The nanobody covered a patch of a DUF503 domain-containing protein from a Syntrophomonadaceae bacterium, made up of one face of a helix, a neighbouring strand and the loops beside them.

Target sequence: MLILYGTIEIFMPYSNSLKAKRKIVNSLVDRLRKRVNLSISEVDYHDLWQRSLIGFAIVNSNQKELEKYVTYINDTLFNYFSDIEITAFDYDIISIENN

Starting nanobody: QVQLVETGGGLVQAGGSLRLSCVASGGSFRIQQMGWFRQAPGKERDFVAGIRWVSGSTYYQDSVKGRFTISRDNAKNTVYLQMNSLKPEDTAVYYCKAYGKYTDPDNPVFQVWGRGTLVTVSS

Predicted starting complex, target first:
């Protein structure tokens, strides 16, 4: 069993309220969920209006499929969210075996 | 494998200027975003400035806005940080970071850090 998991940290220079931040974060989360069956939510900086840490995880049996999801997440961040800065995009693919 | 090399750090008096450069090299790749981070002693590495490679859109930490300017030279795979009106609080190791994709058929993504360059601003 393989798990892709990671975090996306963003800086939102034009966000001037928690409400404005929530719109941006929700748009990003919703866009990713549209094409990928992943677990995703804001996991830190909930009270900051210009910063967010977003956590995600995807389970699969195929490493090549998970690598395609990494590419999709990357392309979504850099093609569709030009009004924010990606300050971190950290991930790993781990194998969990039960014997 | 892509590597980043920062240059231009040094010692400067408060109110002075420095220009940092970071060159990405090593293989065949396309940059998506580059930026600068800094780490003062005893502190976490903080975002300073970033630039989206294709659009040229720029982003700055509030404490450096109006003093620092990020720019790029697409042909040289180089990002610059012009630092003006330097303050002692700007003293840190400055790190370059790049996000991008290799040009091979699978287009694997990369994220790389440079080694950092020390900037010391004396009062």

Structures and outcomes alike were computed, not measured, with each effect drawn from comparing predicted interfaces. Each candidate carried mutations in the template, the best nanobody so far, and was judged against it. Numbering is sequential along each chain, not an antibody scheme.

The first candidate put serine in place of Gly35, a CDR1 residue with no steady target contact. In the template, this mutation shifted predicted binding favorably. Ser35 hydrogen-bonded to target Glu85, so the likely reason was a small hydroxyl reaching a carboxylate that glycine could not. This candidate became the template.

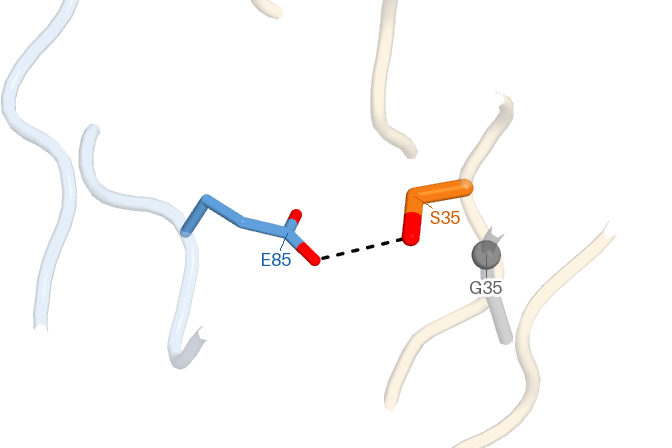
Serine in place of Gly35 beside target Glu85, with the old residue gray, the new one orange and target residues blue. Only one of the repeated predictions is pictured each time, with dashes for its possible hydrogen bonds; only those that persist from model to model count as bonds in the text.

Next came three CDR3 mutations: arginine in place of Lys97, aspartate in place of Tyr99 and arginine in place of Gln111. Lys97 and Gln111 had hydrogen-bonded to the target strand's backbone, while Tyr99 lay against target Phe78, Ile86 and Phe89. This variant might well bind far less tightly than the template. No reliable binding arrangement emerged, perhaps because aspartate put a charge on a hydrophobic patch.

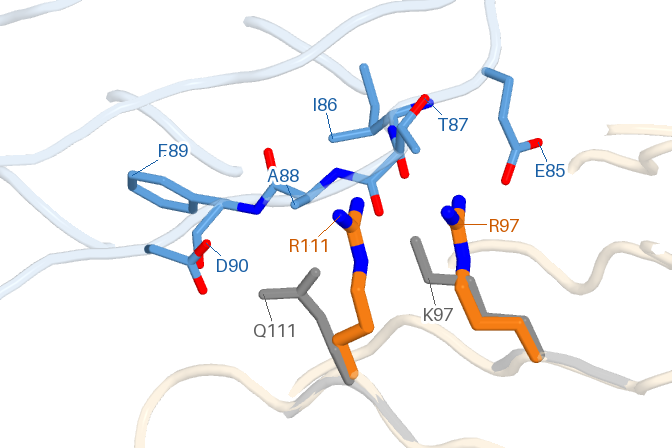
Arginines in place of Lys97 and Gln111, overlaid on the earlier pose beside target Glu85 through Asp90.

Another candidate had arginine in place of Gln33, threonine in place of Tyr59 and threonine in place of Pro108. Gln33 (CDR1) had hydrogen-bonded to target Glu85 and Ile86, Tyr59 (CDR2) had covered target Pro13, Tyr14 and Asp83 through Glu85, and Pro108 (CDR3) only grazed the target. The variant was expected to lose much affinity. Its placement was uncertain, so no contacts could explain the loss.

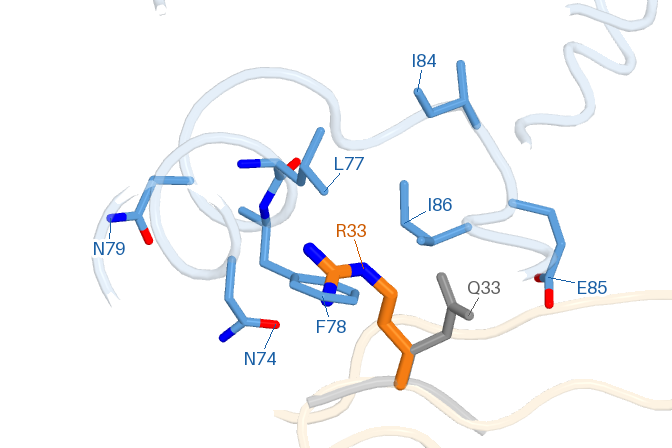
Arginine in place of Gln33, overlaid on the earlier pose near target Phe78, Glu85 and Ile86.

In CDR2, arginine in place of Gly50 was combined with valine in place of Thr58 and glycine in place of Tyr59. Gly50 and Thr58 had merely brushed target Glu85 and Tyr14, respectively, while Tyr59 lay against both. The predicted verdict was a large loss. The complex could not be modelled with confidence; glycine may have left the target loops bare, or arginine may have crowded the interface.

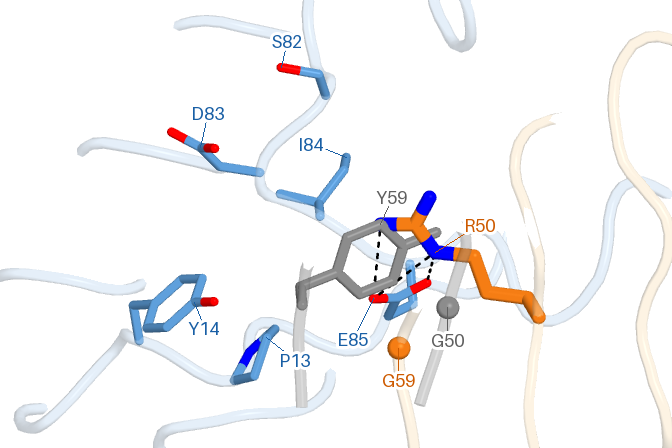
Glycine in place of Tyr59 and arginine in place of Gly50, near target Pro13, Tyr14 and Glu85.

Valine in place of Arg52 was paired with asparagine in place of Tyr59, the residue over the target loops. Arg52, also in CDR2, had hydrogen-bonded to the backbone of target Phe78, Phe81 and Ile84. Predicted affinity sank far below the template's. Again no dependable pose appeared, plausibly because two broad contacts were disturbed together.

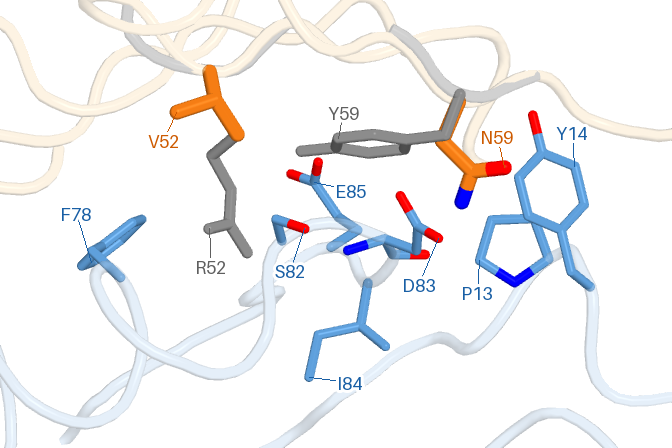
Valine in place of Arg52 and asparagine in place of Tyr59, overlaid on the earlier pose near target Pro13, Phe78 and Ile84.

Leucine in place of Tyr59 came with proline in place of Asp106. The tyrosine had combined its packing with hydrogen bonds to target Ile84 and Glu85; Asp106, in CDR3, had no steady partner. The computed call was far better. Leu59 touched the same residues without those bonds, and Pro106 met target Glu67. Leucine may have fitted more snugly, or proline may have stiffened CDR3. Both entered the template.

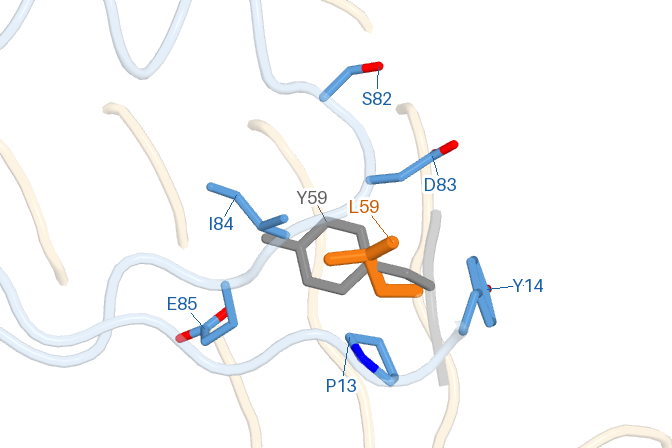
Leucine in place of Tyr59, beside target Pro13, Tyr14 and Ser82 through Glu85.

The next candidate had asparagine in place of Arg52 and phenylalanine in place of Pro106, residues that had touched the loop after the target's helix and target Glu67, respectively. Together they shifted predicted binding unfavorably. Asn52 bonded to the backbone of target Phe78 but not Phe81 or Ile84, and Phe106 scarcely reached the target. Asparagine was probably too short to span the loop.

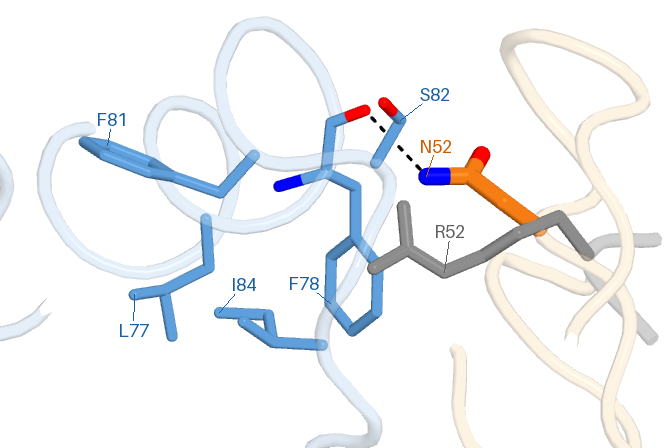
Asparagine in place of Arg52, near target Phe78, Phe81 and Ile84.

Methionine in place of Ile51, phenylalanine in place of Tyr99 and proline in place of Val109 followed. Ile51 (CDR2) had no steady contact, Tyr99 bonded to target Asn74 beside the hydrophobic patch, and Val109 (CDR3) touched target Asn74, Phe89 and Tyr91. By the prediction, this variant might well bind more tightly. Phe99 lay against target Phe78 and Ile86 through Ala88, Pro109 against Val70, Asn74 and Tyr91, and Met51 still had no partner. Nonpolar rings may have suited these surfaces, though credit could not be divided. All three joined the template.

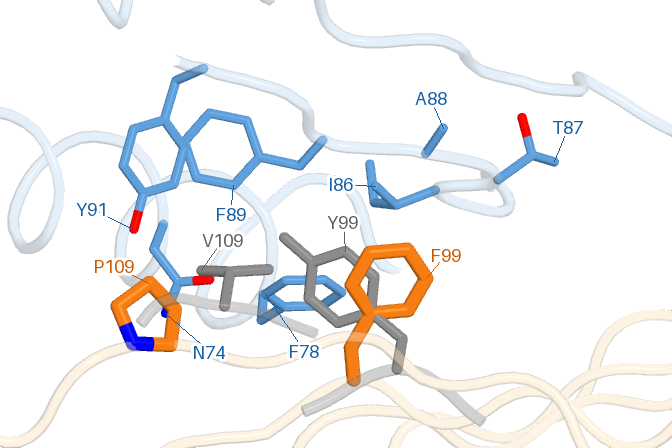
Phenylalanine in place of Tyr99 and proline in place of Val109, near target Asn74, Phe78, Ile86 and Tyr91.

Serine in place of Gln33, tyrosine in place of Leu59 and leucine in place of Phe99 altered contacts with target Glu85, the loops and the hydrophobic patch. The variant was expected to lose affinity. Ser33 made no hydrogen bonds to the target, Tyr59 left target Tyr14, and Leu99 kept only target Phe78 and Ile86. The smaller side chains at 33 and 99 probably fell short.

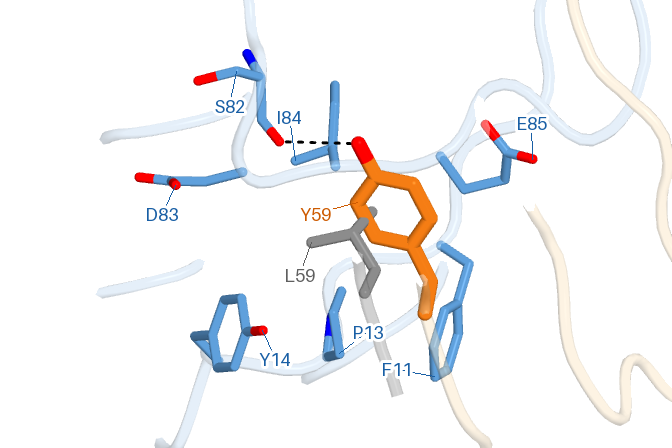
Tyrosine in place of Leu59, near target Phe11, Pro13, Tyr14 and Glu85.

Lysine in place of Arg52 was tried with methionine in place of Phe99. Arginine had bonded widely to the target backbone between Leu77 and Ile84, and phenylalanine had bridged helix and strand. The predicted verdict was neutral. Lys52 kept the bond to target Ile84, and Met99 covered target Phe78, Ile86 and Ala88. Each apparently preserved enough of the old chemistry, but the template stayed unchanged.

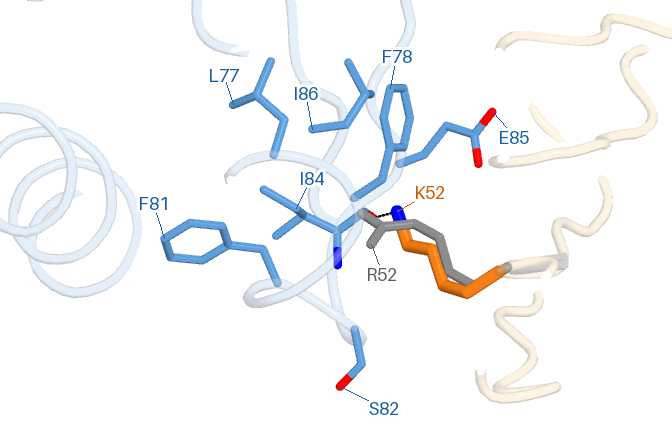
Lysine in place of Arg52, near target Phe78, Ser82 and Ile84.

Tyrosine in place of Leu59 and valine in place of Pro109 restored starting residues over the target loops and beside target Val70, Asn74 and Tyr91. Predicted affinity fell below the template's. Tyr59 kept leucine's contacts and added a hydrogen bond, while Val109 touched only target Asn74. Thinner packing at 109 may have contributed, and the added bond did not rescue the pair.

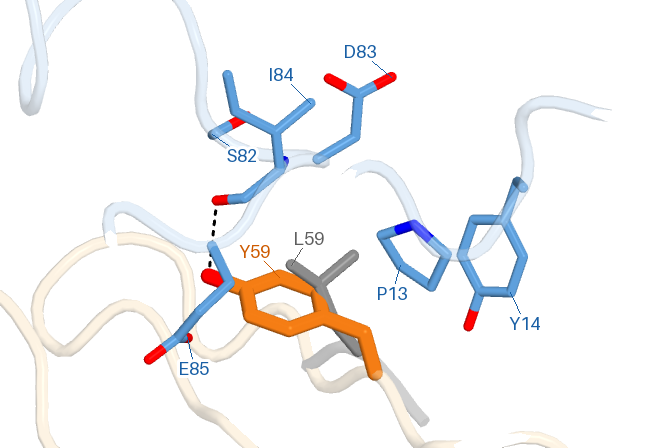
Tyrosine in place of Leu59, beside target Pro13, Tyr14 and Ile84.

Leucine in place of Gln33, methionine in place of Lys97 and methionine in place of Gln111 changed residues that had hydrogen-bonded along the target strand, from Glu85 to Asp90. The computed call was far worse. Leu33 touched target Phe78 and Met111 touched Ala88, while Met97 only skimmed the strand. These nonpolar side chains could not make the old bonds, which probably left polar target groups unsatisfied.

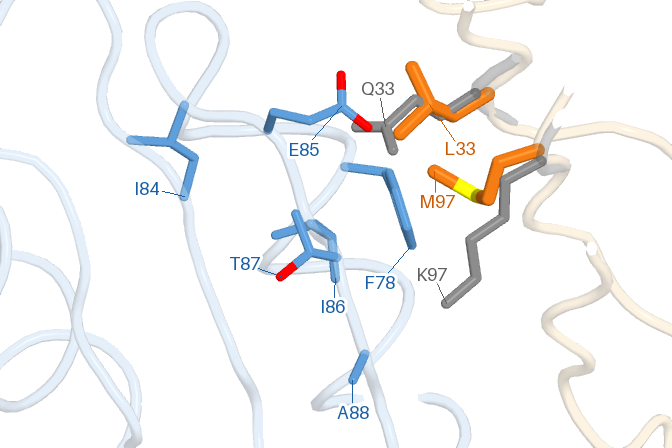
Leucine in place of Gln33 and methionine in place of Lys97, near target Phe78 and Glu85 through Thr87.

Then came asparagine in place of Gln33, glycine in place of Ser35 and valine in place of Pro109. Gln33 and Ser35 had both bonded to target Glu85, and Pro109 had rested on the helix. Predicted binding shifted sharply for the worse. Asn33 held target Glu85 but lost the Ile86 backbone, Gly35 made no steady contact, and Val109 left target Val70. Undoing the helpful serine probably explained part of the loss.

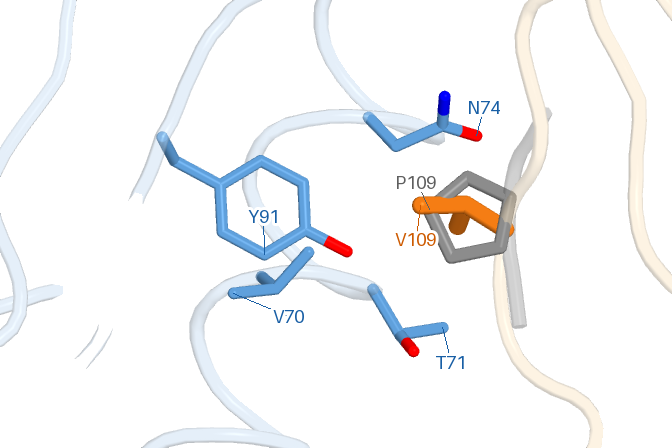
Valine in place of Pro109, near target Val70, Asn74 and Tyr91.

Alanine in place of Ser35 accompanied tyrosine in place of Gln111; the old residues had bonded to target Glu85 and to target Phe89 and Asp90, respectively. As modelled, this variant might well bind much less tightly. Ala35 lacked the hydroxyl for Glu85. Tyr111 lay along the strand and bonded to target Asn74, while the binder's Gln33 lost its hold on target Phe78 and Ile86. The new contacts apparently could not replace the old network.

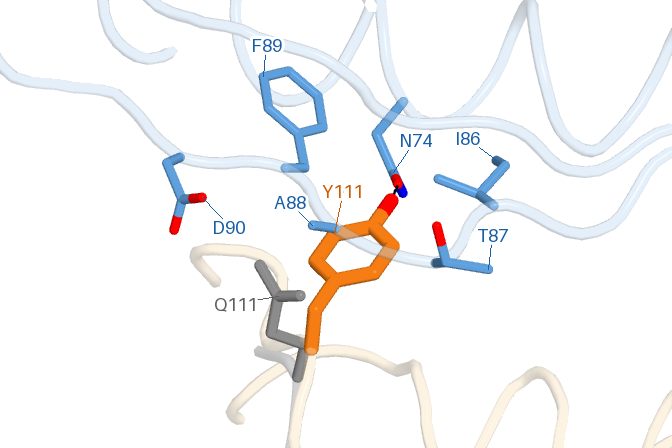
Tyrosine in place of Gln111, near target Asn74, Ile86 and Ala88 through Asp90.

Lysine in place of Arg52, the residue bonded along the target's loop backbone, was then tested alone. The variant was expected to keep about the template's affinity. Only the bond to target Ile84 remained, suggesting that a long, positive donor mattered more than arginine's full set of bonds. It was not carried forward.

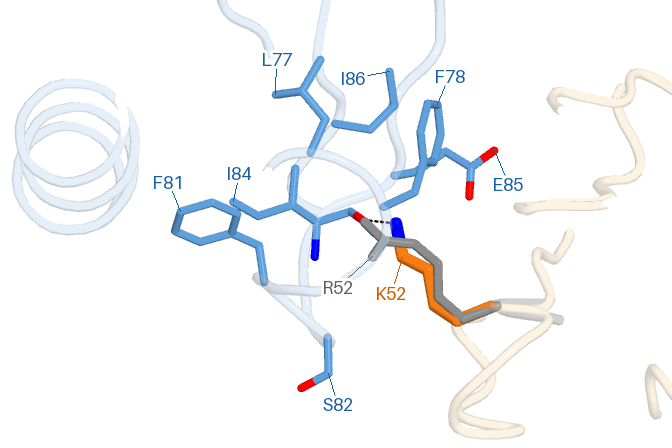
Lysine in place of Arg52, beside target Leu77, Phe78, Phe81 and Ile84.

Arginine in place of Lys101 changed a CDR3 residue that formed a salt bridge with target Asp75. The predicted verdict was no real change. Arg101 kept the bridge and also touched target Thr71, so either positive side chain seemed adequate. The template kept lysine.

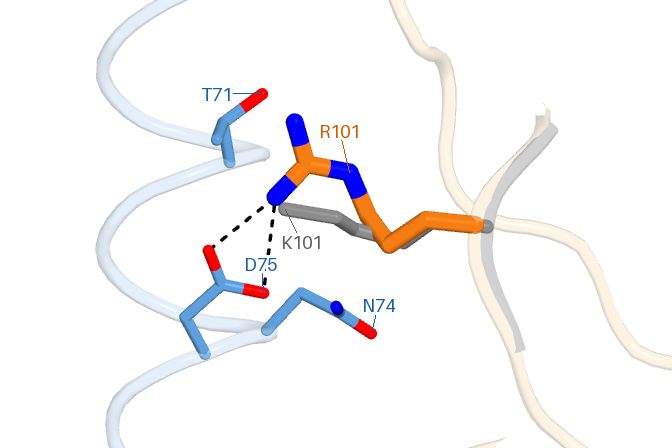
Arginine in place of Lys101, near target Thr71, Asn74 and Asp75.

Glutamate in place of Gln33 came with tyrosine in place of Pro109. Glutamine had bonded to target Glu85 and Ile86, and proline had touched target Val70, Asn74 and Tyr91. Predicted affinity dropped below the template's. Glu33 lost those bonds and sat close to Glu85, where like charges probably repelled, while Tyr109 traded target Tyr91 for Thr71.

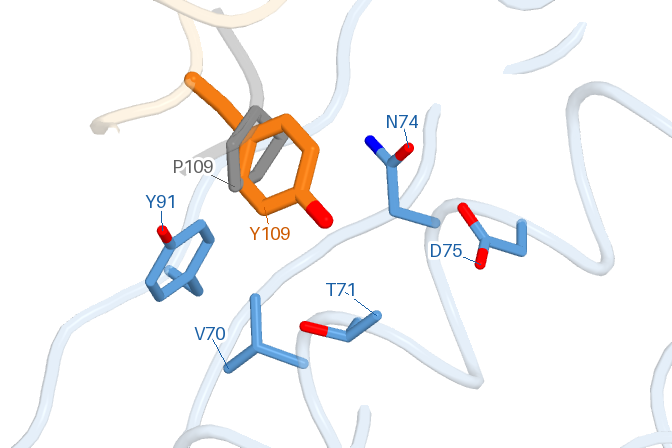
Tyrosine in place of Pro109, near target Val70, Thr71, Asn74 and Tyr91.

Glycine in place of Arg52 and alanine in place of Phe99 trimmed two residues that had shared target Phe78. The computed call was worse. Gly52 had no steady contact, Ala99 touched only Phe78, and the binder's Gln111 lost its bonds to the strand. Removing so much side chain probably loosened the interface.

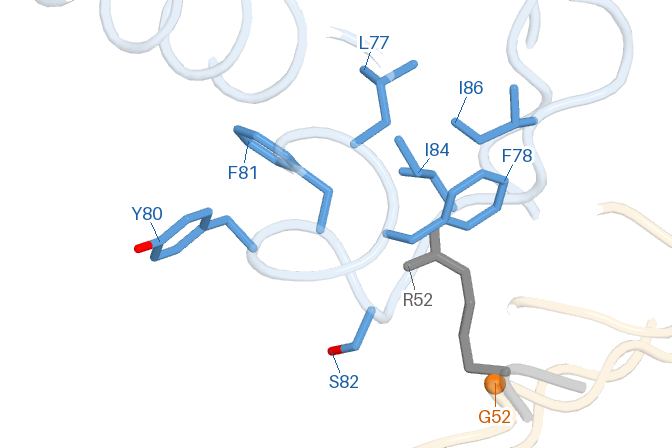
Glycine in place of Arg52, near target Phe78, Phe81 and Ile84.

Proline in place of Leu59 and isoleucine in place of Phe99 altered the residues covering the target loops and the hydrophobic patch. In the template, they shifted predicted binding strongly downward. Pro59 touched only target Pro13, and Ile99 only target Phe78. Both were nonpolar, so shape and reach seemed the likelier problem.

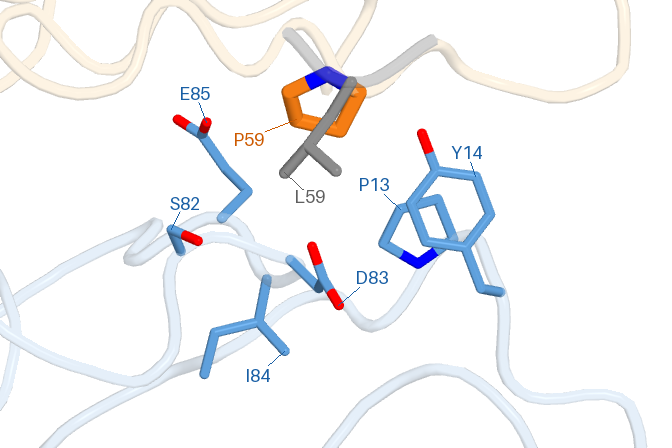
Proline in place of Leu59, near target Pro13, Tyr14 and Asp83 through Glu85.

The best design overall was the template carrying Ser35, Met51, Leu59, Phe99, Pro106 and Pro109. It was predicted to bind far better than the starting nanobody, with a confidently modelled interface.

Final nanobody: QVQLVETGGGLVQAGGSLRLSCVASGGSFRIQQMSWFRQAPGKERDFVAGMRWVSGSTLYQDSVKGRFTISRDNAKNTVYLQMNSLKPEDTAVYYCKAFGKYTDPPNPPFQVWGRGTLVTVSS

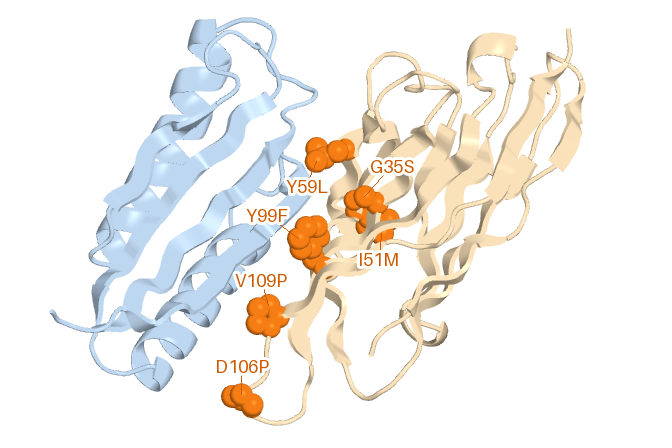
The final complex, with the target pale blue, the binder pale orange and the side chains that differ from the start as orange spheres.

The predictions favored hydrogen-bonding partners along the target's strand and nonpolar packing on either side. Target Glu85 was best served by binder Ser35, the only gain traced to a single mutation, together with Gln33, which also reached the Ile86 backbone. Binder Lys97 and Gln111 continued that bonding to target Thr87, Phe89 and Asp90. Binder positions 52 and 101 each suited lysine or arginine, facing the target's loop backbone and Asp75, respectively.

For packing, the predictions favored phenylalanine, or perhaps methionine, at binder position 99 over target Phe78 and Ile86, leucine at 59 over target Pro13 and Tyr14, and proline at 109 against target Val70 and Tyr91. They disfavored a negative charge beside target Glu85 or on the hydrophobic patch, nonpolar replacements for the strand's bonding partners, and short side chains at 33, 52, 59 or 99, though these warnings all came from combined mutations.